# Mutating a minibinder against a bacterial SocA family protein

Our target was a bacterial SocA family protein: MTPTPNSPPYPALTIARWFVAWAEAQQADLSNLKLQKLLYYAQGYWLAKTGGPLFNGPIQAWTHGPVVPEVYHHFKAFGSSDLALGDDPFDWPEVADAPTQLLIEIWEKLGSLAAWRLRDMTHDEPPWQEHFVPDVKDLEIPHDALKRHFGALLSVG

We started from this 65-residue minibinder: MLTYEEMKAAVEKISTLEEARELLRKYREEEPDGMARIAMIMYILLRKKFGATPEVKELIMEFVR

In silico complex, binder last:
């Protein structure tokens, strides 16, 4: 088992499990589709704020919006059902205070939105629009595209 | 700044949810601005030790509201 780092970037599943645990503790709904959108927004805002990624691994432009493939496949067995940690032997890795504050802000702003609403939002945003090509499988959304989009959002007063 | 290892060690020493409540009160006094992170870590530790019961969830929600 590779130890979890004390600072970003974290393994993508570390951040994914954070959201699942947070939703579980708050008794809130969290599907795989919704998780993927929250990961996309968390990575984008972190990249824009800090210049580096929050978590490792690519975000790809899929038909229903941005996806972190490793996380998607990890939770695929849940289908459309709400996610749970279950008896996963994964030990809890530390997530530092600053990234945790971002994750809470993401959840507070977006966590109550339905998964389909979040998907529609991503379809109206350049990172997905510029990297989704019909009939071309799973193009990566580069960090620079995320930085540009989310950087512009942070600049709007 | 409270670390995961410090919280893990503290949770290993307790036997009841009331003791867990006292840890959470202590942590809130020591680090009120970090309480969301602390509550998340404590949920994972308490969940592992006592189970994902309504009582554990309600205890944690008491400190994040």
């Amino acid at each position: 088992m590779t130890p979890t780092p004390n600072s970003p970037p974290y393994p993508a599943l570390t951040i994914a499990r954070w959201f699942v645990a947070w939703a579980e503790a708050q008794q809130a709904d969290l599907s795989n589709l919704k998780l993927q959108k929250l990961l996309y927004y968390a990575q984008g805002y972190w990249l824009a704020k800090t210049g580096g990624p929050l978590f490792n691994g690519p975000i790809q432009a899929w038909t229903h919006g941005p996806v972190v493939p490793e996380v998607y496949h990890h939770f695929k067995a849940f289908g459309s059902s709400d996610l749970a940690l279950g008896d996963d032997p994964f030990d809890w890795p530390e997530v530092a205070d600053a990234p945790t504050q971002l994750l809470i802000e993401i959840w507070e702003k977006l966590g109550s939105l339905a998964a389909w609403r979040l998907r529609d939002m991503t379809h109206d945003e350049p990172p997905w629009q510029e990297h989704f090509v019909p009939d071309v499988k799973d193009l990566e959304i580069p960090h620079d595209a995320l930085k540009r989009h989310f950087g512009a959002l942070l600049s709007v007063g | 700044m409270l670390t995961y290892e410090e919280m893990k060690a503290a949770v290993e020493k307790i036997s009841t949810l009331e003791e867990a409540r006292e840890l959470l009160r202590k942590y809130r006094e020591e680090e009120p601005d970090g309480m969301a992170r602390i509550a998340m870590i404590m949920y994972i530790l308490l969940r592992k030790k006592f189970g994902a019961t309504p009582e554990v969830k309600e205890l944690i929600m008491e400190f994040v509201r």

Every structure and every change in binding that follows came from computation, not from measurement.

## Y4K/R65T

We began near the two ends of the binder. Tyr4, in helix 1, rested against the target's Glu94 and hydrogen-bonded to it through the backbone, while Arg65 had no lasting contact. With Y4K/R65T, predicted binding improved greatly, and this variant became the parent, the design on which further mutations were made.

Lys4 kept those contacts, adding a salt bridge to the target's Asp91 and a hydrogen bond to its Trp92 backbone. The pose shifted, and the binder's Arg37 reached target Glu94 and Ala96, while its Ile41 met Glu94. A positive charge plausibly suited this acidic loop, although Thr65, still without a steady contact, may have shared the credit.

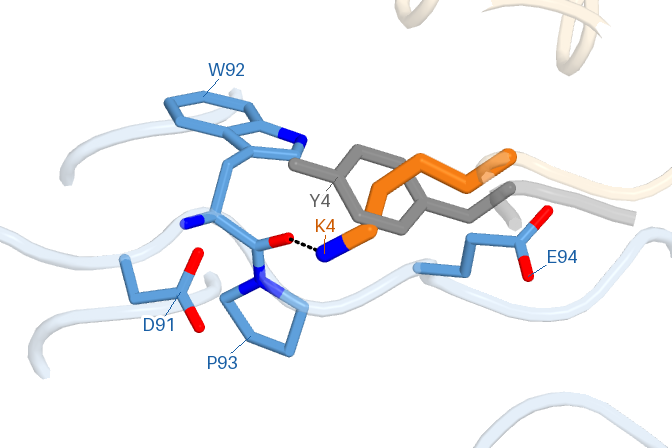
Y4K beside target Asp91, Trp92 and Glu94, with the old side chain in gray, the new one in orange and target residues in blue. In every panel, a dashed line is a polar contact in that particular model; a bond that most other predictions lack is treated as absent in the text.

## K57V

Next came helix 4, where the binder's Lys57 lay against the target's Glu24, Ala25 and Gln27. Following K57V, the target was expected to be bound far more weakly than by the parent, so we kept lysine.

No reliable complex emerged. Valine is short, branched and uncharged, so it probably could neither span the same surface nor complement the negative charge of Glu24.

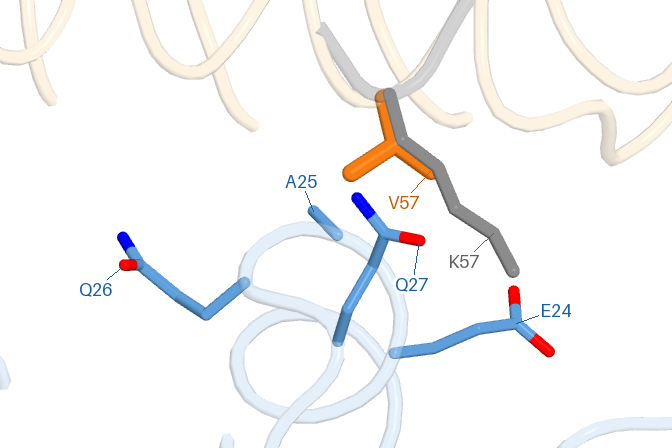
K57V laid onto the parent's pose, beside target Glu24, Ala25, Gln26 and Gln27.

## G34S

Gly34, in a binder loop, only grazed the target's Asp97. With G34S, the binder was predicted to grip the target better, and we carried the serine forward.

Ser34 formed a hydrogen bond to Asp97, and the binder's Glu31 no longer sat close to that like charge. Both the new bond and the eased repulsion may have helped, apparently outweighing the loss of the salt bridge from Lys4 to target Asp91.

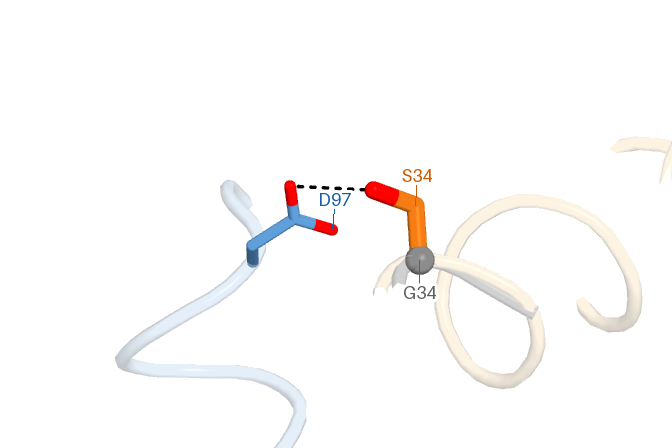
G34S beside target Asp97.

## D33E/V64T

In the same binder loop, Asp33 had no consistent partner, while Val64 in helix 4 leaned on the target's Trp22. Relative to the parent, D33E/V64T made a better binder in the model, and both mutations stayed.

Thr64 retained Trp22 and added a hydrogen bond to target Gln26, while Glu33 just brushed target Gln101. Elsewhere, the binder's Lys4 regained its bridge to Asp91 and its Met61 let go of target Ala25. Threonine offers a hydroxyl on a valine-like shape, an appealing explanation, but neither mutation was tried alone.

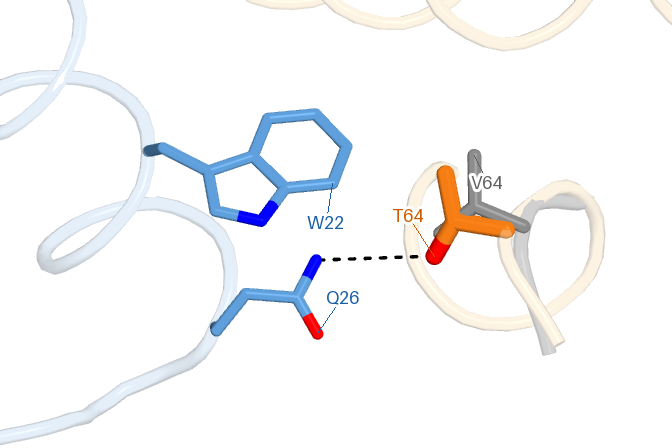
V64T beside target Trp22 and Gln26.

## L2N/R47W

The binder's Leu2, in the opening loop, skimmed target Glu94. Its Arg47, in helix 3, lay against the target's Glu24 and Leu85, formed a salt bridge with Glu24 and hydrogen-bonded to the Gly86 backbone. Against the parent, L2N/R47W lost heavily on predicted binding and was dropped.

The variant could not be placed with confidence. Tryptophan is bulky and cannot form a salt bridge, which made it the likelier culprit, without clearing Asn2.

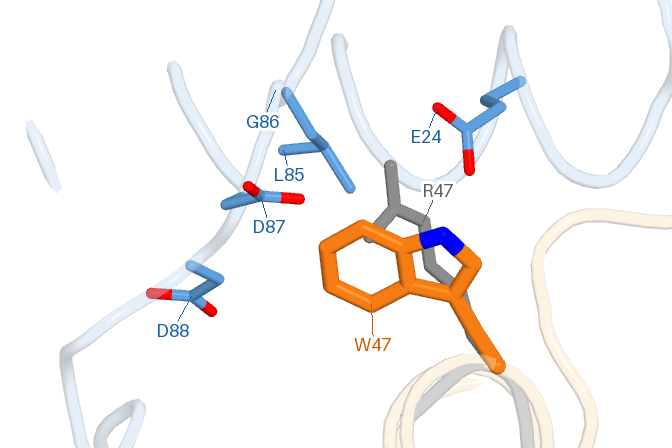
R47W laid onto the parent's pose, near target Glu24, Leu85 and Gly86.

## E5I/A36G

Here the binder's Glu5, in helix 1, made glancing contact with target Thr2, and its Ala36, in helix 3, sat against target Ile104. Computed affinity went up with E5I/A36G, giving us a new parent.

Ile5 held no steady contact, and Gly36 only brushed the target's Trp22, Thr100 and Ile104. These contacts did not explain the gain. Removing a methyl group might have let helix 3 settle more comfortably, but that remained a guess.

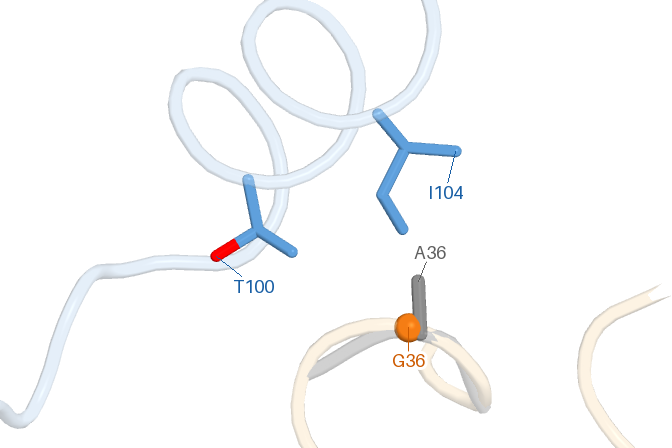
A36G beside target Thr100 and Ile104.

## R37M/I44Y

We stayed in the binder's helix 3. Arg37 lay along the target's Ala96 and Asp97, forming a salt bridge with the latter, and Ile44 pressed on target Trp92. With R37M/I44Y, predicted binding suffered badly, and the parent stood.

There was no trustworthy pose to inspect. Methionine removed a positive charge, and tyrosine put a large ring where a compact side chain had fitted. Either could have done the damage.

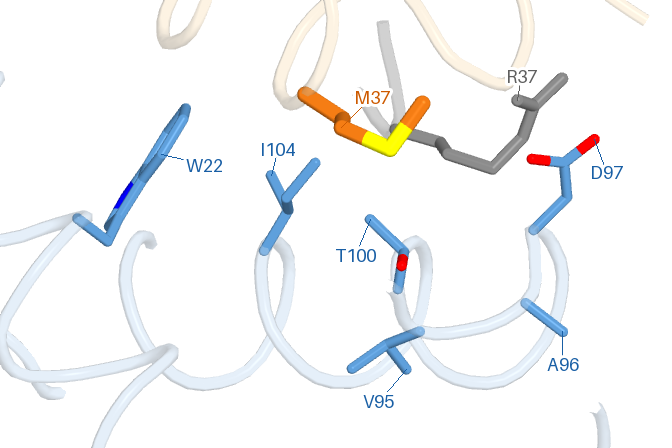
R37M among target Trp22, Ala96, Asp97, Thr100 and Ile104.

## M40L/K57H

The binder's Met40, in helix 3, nestled among the target's Trp18, Ala21, Trp22 and Trp92, while Lys57 still covered target Glu24, Ala25 and Gln27. After M40L/K57H, the target was predicted to be held much less well, and neither mutation was kept.

Leu40 lost Trp92. His57 retained Ala25 and Gln27 but traded packing against Glu24 for a hydrogen bond to its backbone. The binder's Lys4 and Arg37 also came away from target Glu94 and Ala96, respectively. Both replacements may have lacked the reach of the long, flexible originals.

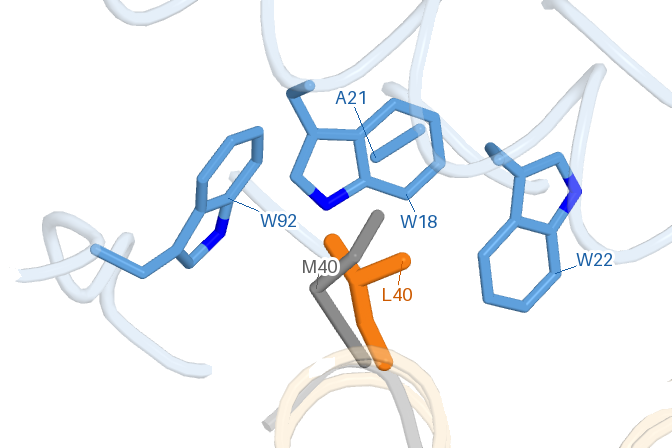
M40L among target Trp18, Ala21, Trp22 and Trp92.

## I60E

Ile60, in the binder's helix 4, made only light contact with target Ala25. Compared with the parent, I60E gave a far poorer predicted binder, and we set it aside.

No dependable binding mode appeared, and so faint a contact hardly explained that. Glutamate may have been repelled by the target's nearby Glu24, or isoleucine may have supported the binder's own fold.

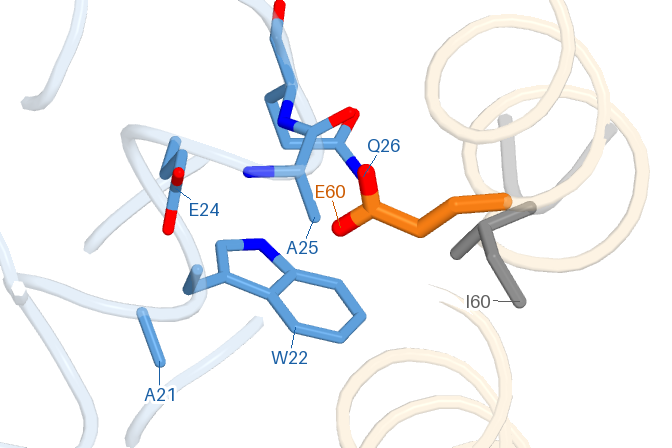
I60E laid onto the parent's pose, near target Trp22, Glu24, Ala25 and Gln26.

## Y43F

Back in helix 3, the binder's Tyr43 rested on the target's Glu24 and Ala25. With Y43F, the modelled grip was much weaker, so tyrosine remained.

The placement of this variant was uncertain. Only a hydroxyl had gone, and the parent's contacts showed no hydrogen bond from it to the target. Perhaps a polar ring tip suited the surroundings of Glu24, but the size of the loss went unexplained.

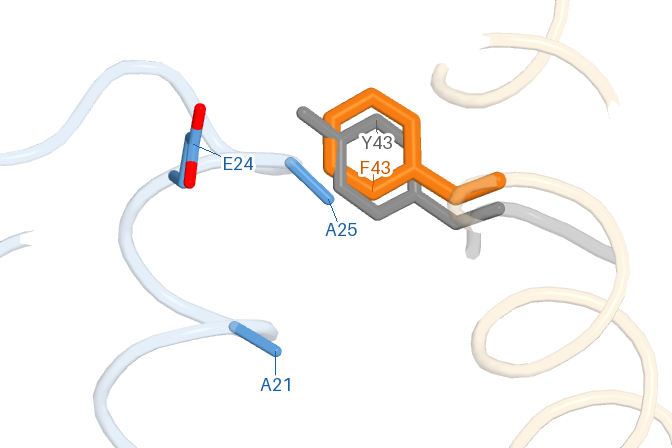
Y43F beside target Ala21, Glu24 and Ala25.

## M40F/I44L

We returned to the binder's Met40, among the target's tryptophans, and Ile44, which shared Trp92 with it. M40F/I44L lost to the parent by a wide margin in computed binding and went no further.

The pose shifted. Phe40 kept target Trp18, Ala21 and Trp22 but missed Trp92, while Leu44 met target Phe90, Asp91 and Trp92. The binder gained contacts through Gly36, Leu45 and Arg47, but lost the Ser34 hydrogen bond and some packing by Lys4 and Arg37. The altered shapes probably reseated helix 3, and the new contacts apparently could not replace the old.

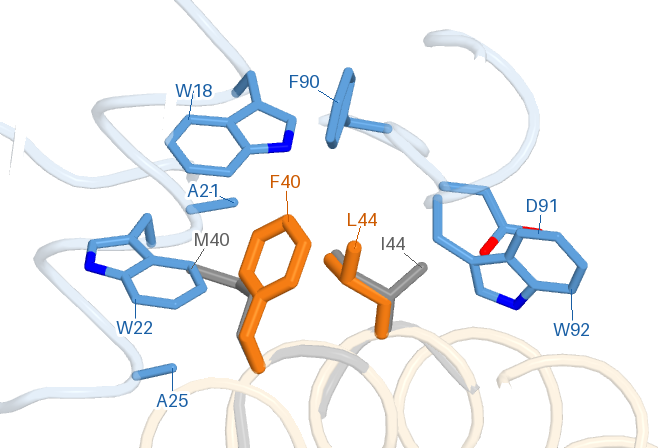
M40F/I44L with the parent laid onto the new pose, near target Trp18, Trp22, Phe90 and Trp92.

## R37Y

This time the binder's Arg37, partner to target Ala96 and Asp97, changed alone. Following R37Y, the target was expected to be bound far less tightly, and we retained arginine.

Tyr37 lay instead against the target's Trp22, Thr100 and Ile104. The binder's Ile44 picked up target Ala21, but Ser34 lost its hydrogen bond, and Arg47 and Lys57 lost some packing. Asp97 was thus deprived of its polar partners, which suggested that hydrophobic contact was a poor exchange for charge here.

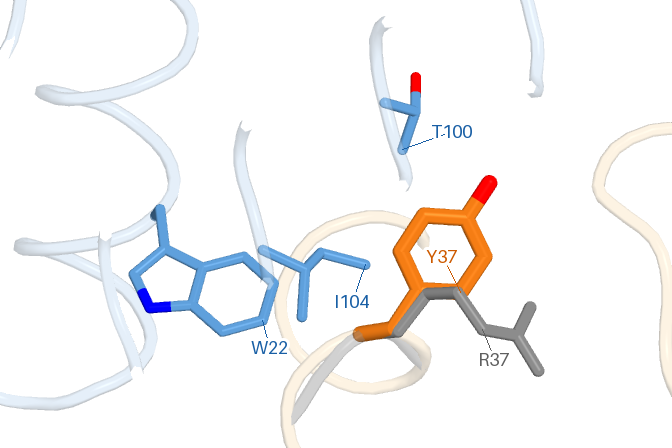
R37Y with the parent laid onto the new pose, beside target Trp22, Thr100 and Ile104.

## I44F

The binder's Ile44, seated against target Trp92, also had a turn alone. Relative to the parent, I44F made a much poorer binder by prediction and was discarded.

The calculation gave no convincing complex. An aromatic ring was probably too bulky here, a reading that also fitted the earlier variant carrying Tyr44.

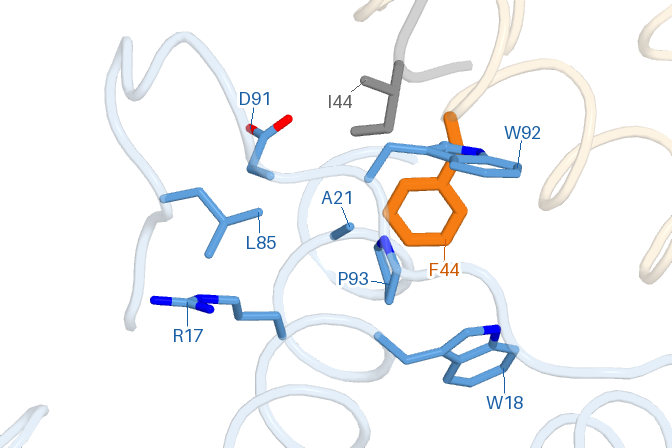
I44F near target Trp18, Ala21, Leu85 and Trp92.

## R37M/M40I

This pair replaced the binder's Arg37, bridged to target Asp97, and its Met40, tucked against the target's tryptophans. Predicted affinity fell steeply with R37M/M40I, leaving the parent in place.

The bound arrangement stayed unresolved. The missing charge and the shorter, branched side chain at position 40 were both plausible causes, and we could not separate them.

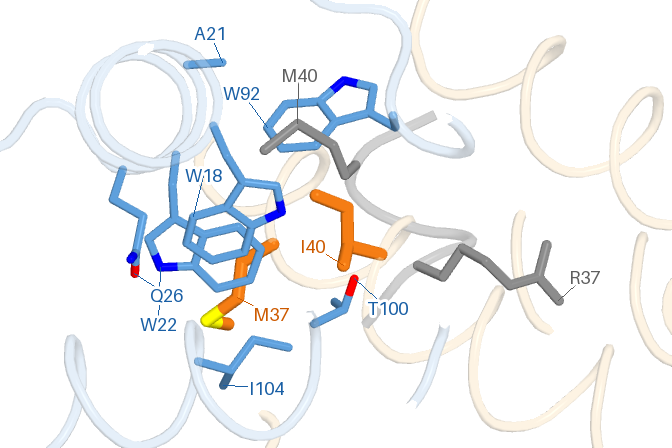
R37M/M40I among target Trp18, Trp22, Trp92, Thr100 and Ile104.

## S34K/R47K

The binder's Ser34 hydrogen-bonded to target Asp97, and its Arg47 engaged target Glu24, Leu85 and Gly86. As for S34K/R47K, modelled binding suffered greatly, and we took neither lysine forward.

No pose could be trusted. Lys47 preserved the charge but may not have spanned Glu24 and the Gly86 backbone as arginine's broad head did. Equally, Lys34 may have been too long for serine's place.

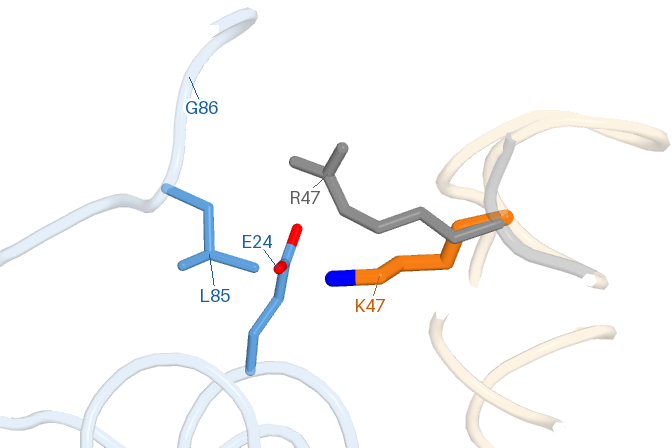
R47K laid onto the parent's pose, beside target Glu24, Leu85 and Gly86.

## K4Y

In this parent, the binder's Lys4 simply rested against target Glu94, and K4Y restored the starting residue. The variant lost decisively on predicted binding, so lysine stayed.

The binder adopted a different pose, with Tyr4 hydrogen-bonding to the target's Asp97 and lying against its Thr100 and Ile104. This single mutation supported a role for Lys4 itself, perhaps in orienting the binder toward the acidic loop even without a persistent salt bridge.

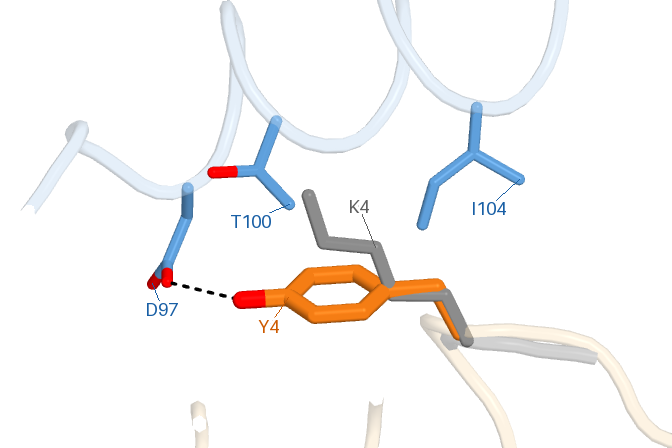
K4Y with the parent laid onto the new pose, beside target Asp97, Thr100 and Ile104.

## Y4K/E5I/D33E/G34S/A36G/V64T/R65T

The best design, predicted to bind far better than the start and through a confidently modelled interface, was this: MLTKIEMKAAVEKISTLEEARELLRKYREEEPESMGRIAMIMYILLRKKFGATPEVKELIMEFTT

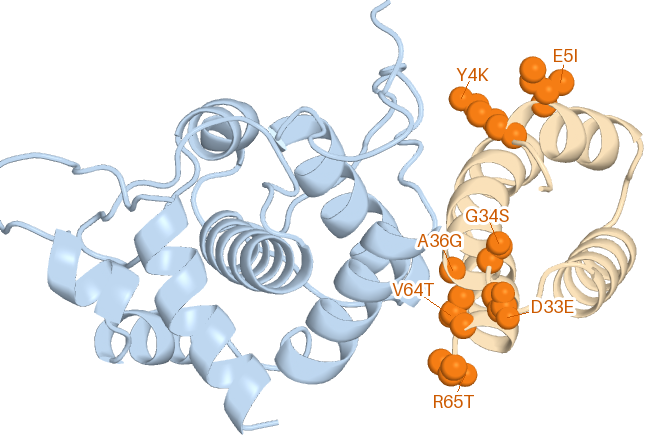
The final complex, with the target in pale blue, the binder in pale orange and side chains that differ from the start as orange spheres.

So what did this target want? The predictions favored a closely fitted hydrophobic center on the binder's helix 3: flexible Met40 among the target's Trp18, Ala21, Trp22 and Trp92, with compact Ile44 against Trp92. Beside them, Tyr43 was preferred with its hydroxyl, over target Glu24 and Ala25.

Around that center, they favored long, positive binder side chains facing acidic target residues: Lys4 at Glu94, Arg37 at Asp97, and Arg47 and Lys57 at Glu24. Small hydroxyl-bearing residues suited the edges, with Ser34 bonding to target Asp97 and, on less direct evidence, Thr64 to target Gln26, where the binder's Met61 also rested.

The predictions argued against aromatic rings at binder positions 4, 37 and 44, phenylalanine at 43, valine at 57 and glutamate at 60. Replacing Met40 or Arg47 also looked risky, though each was changed only alongside another mutation. Above all, they favored adding polar contacts around the edge while preserving the shapes at the center.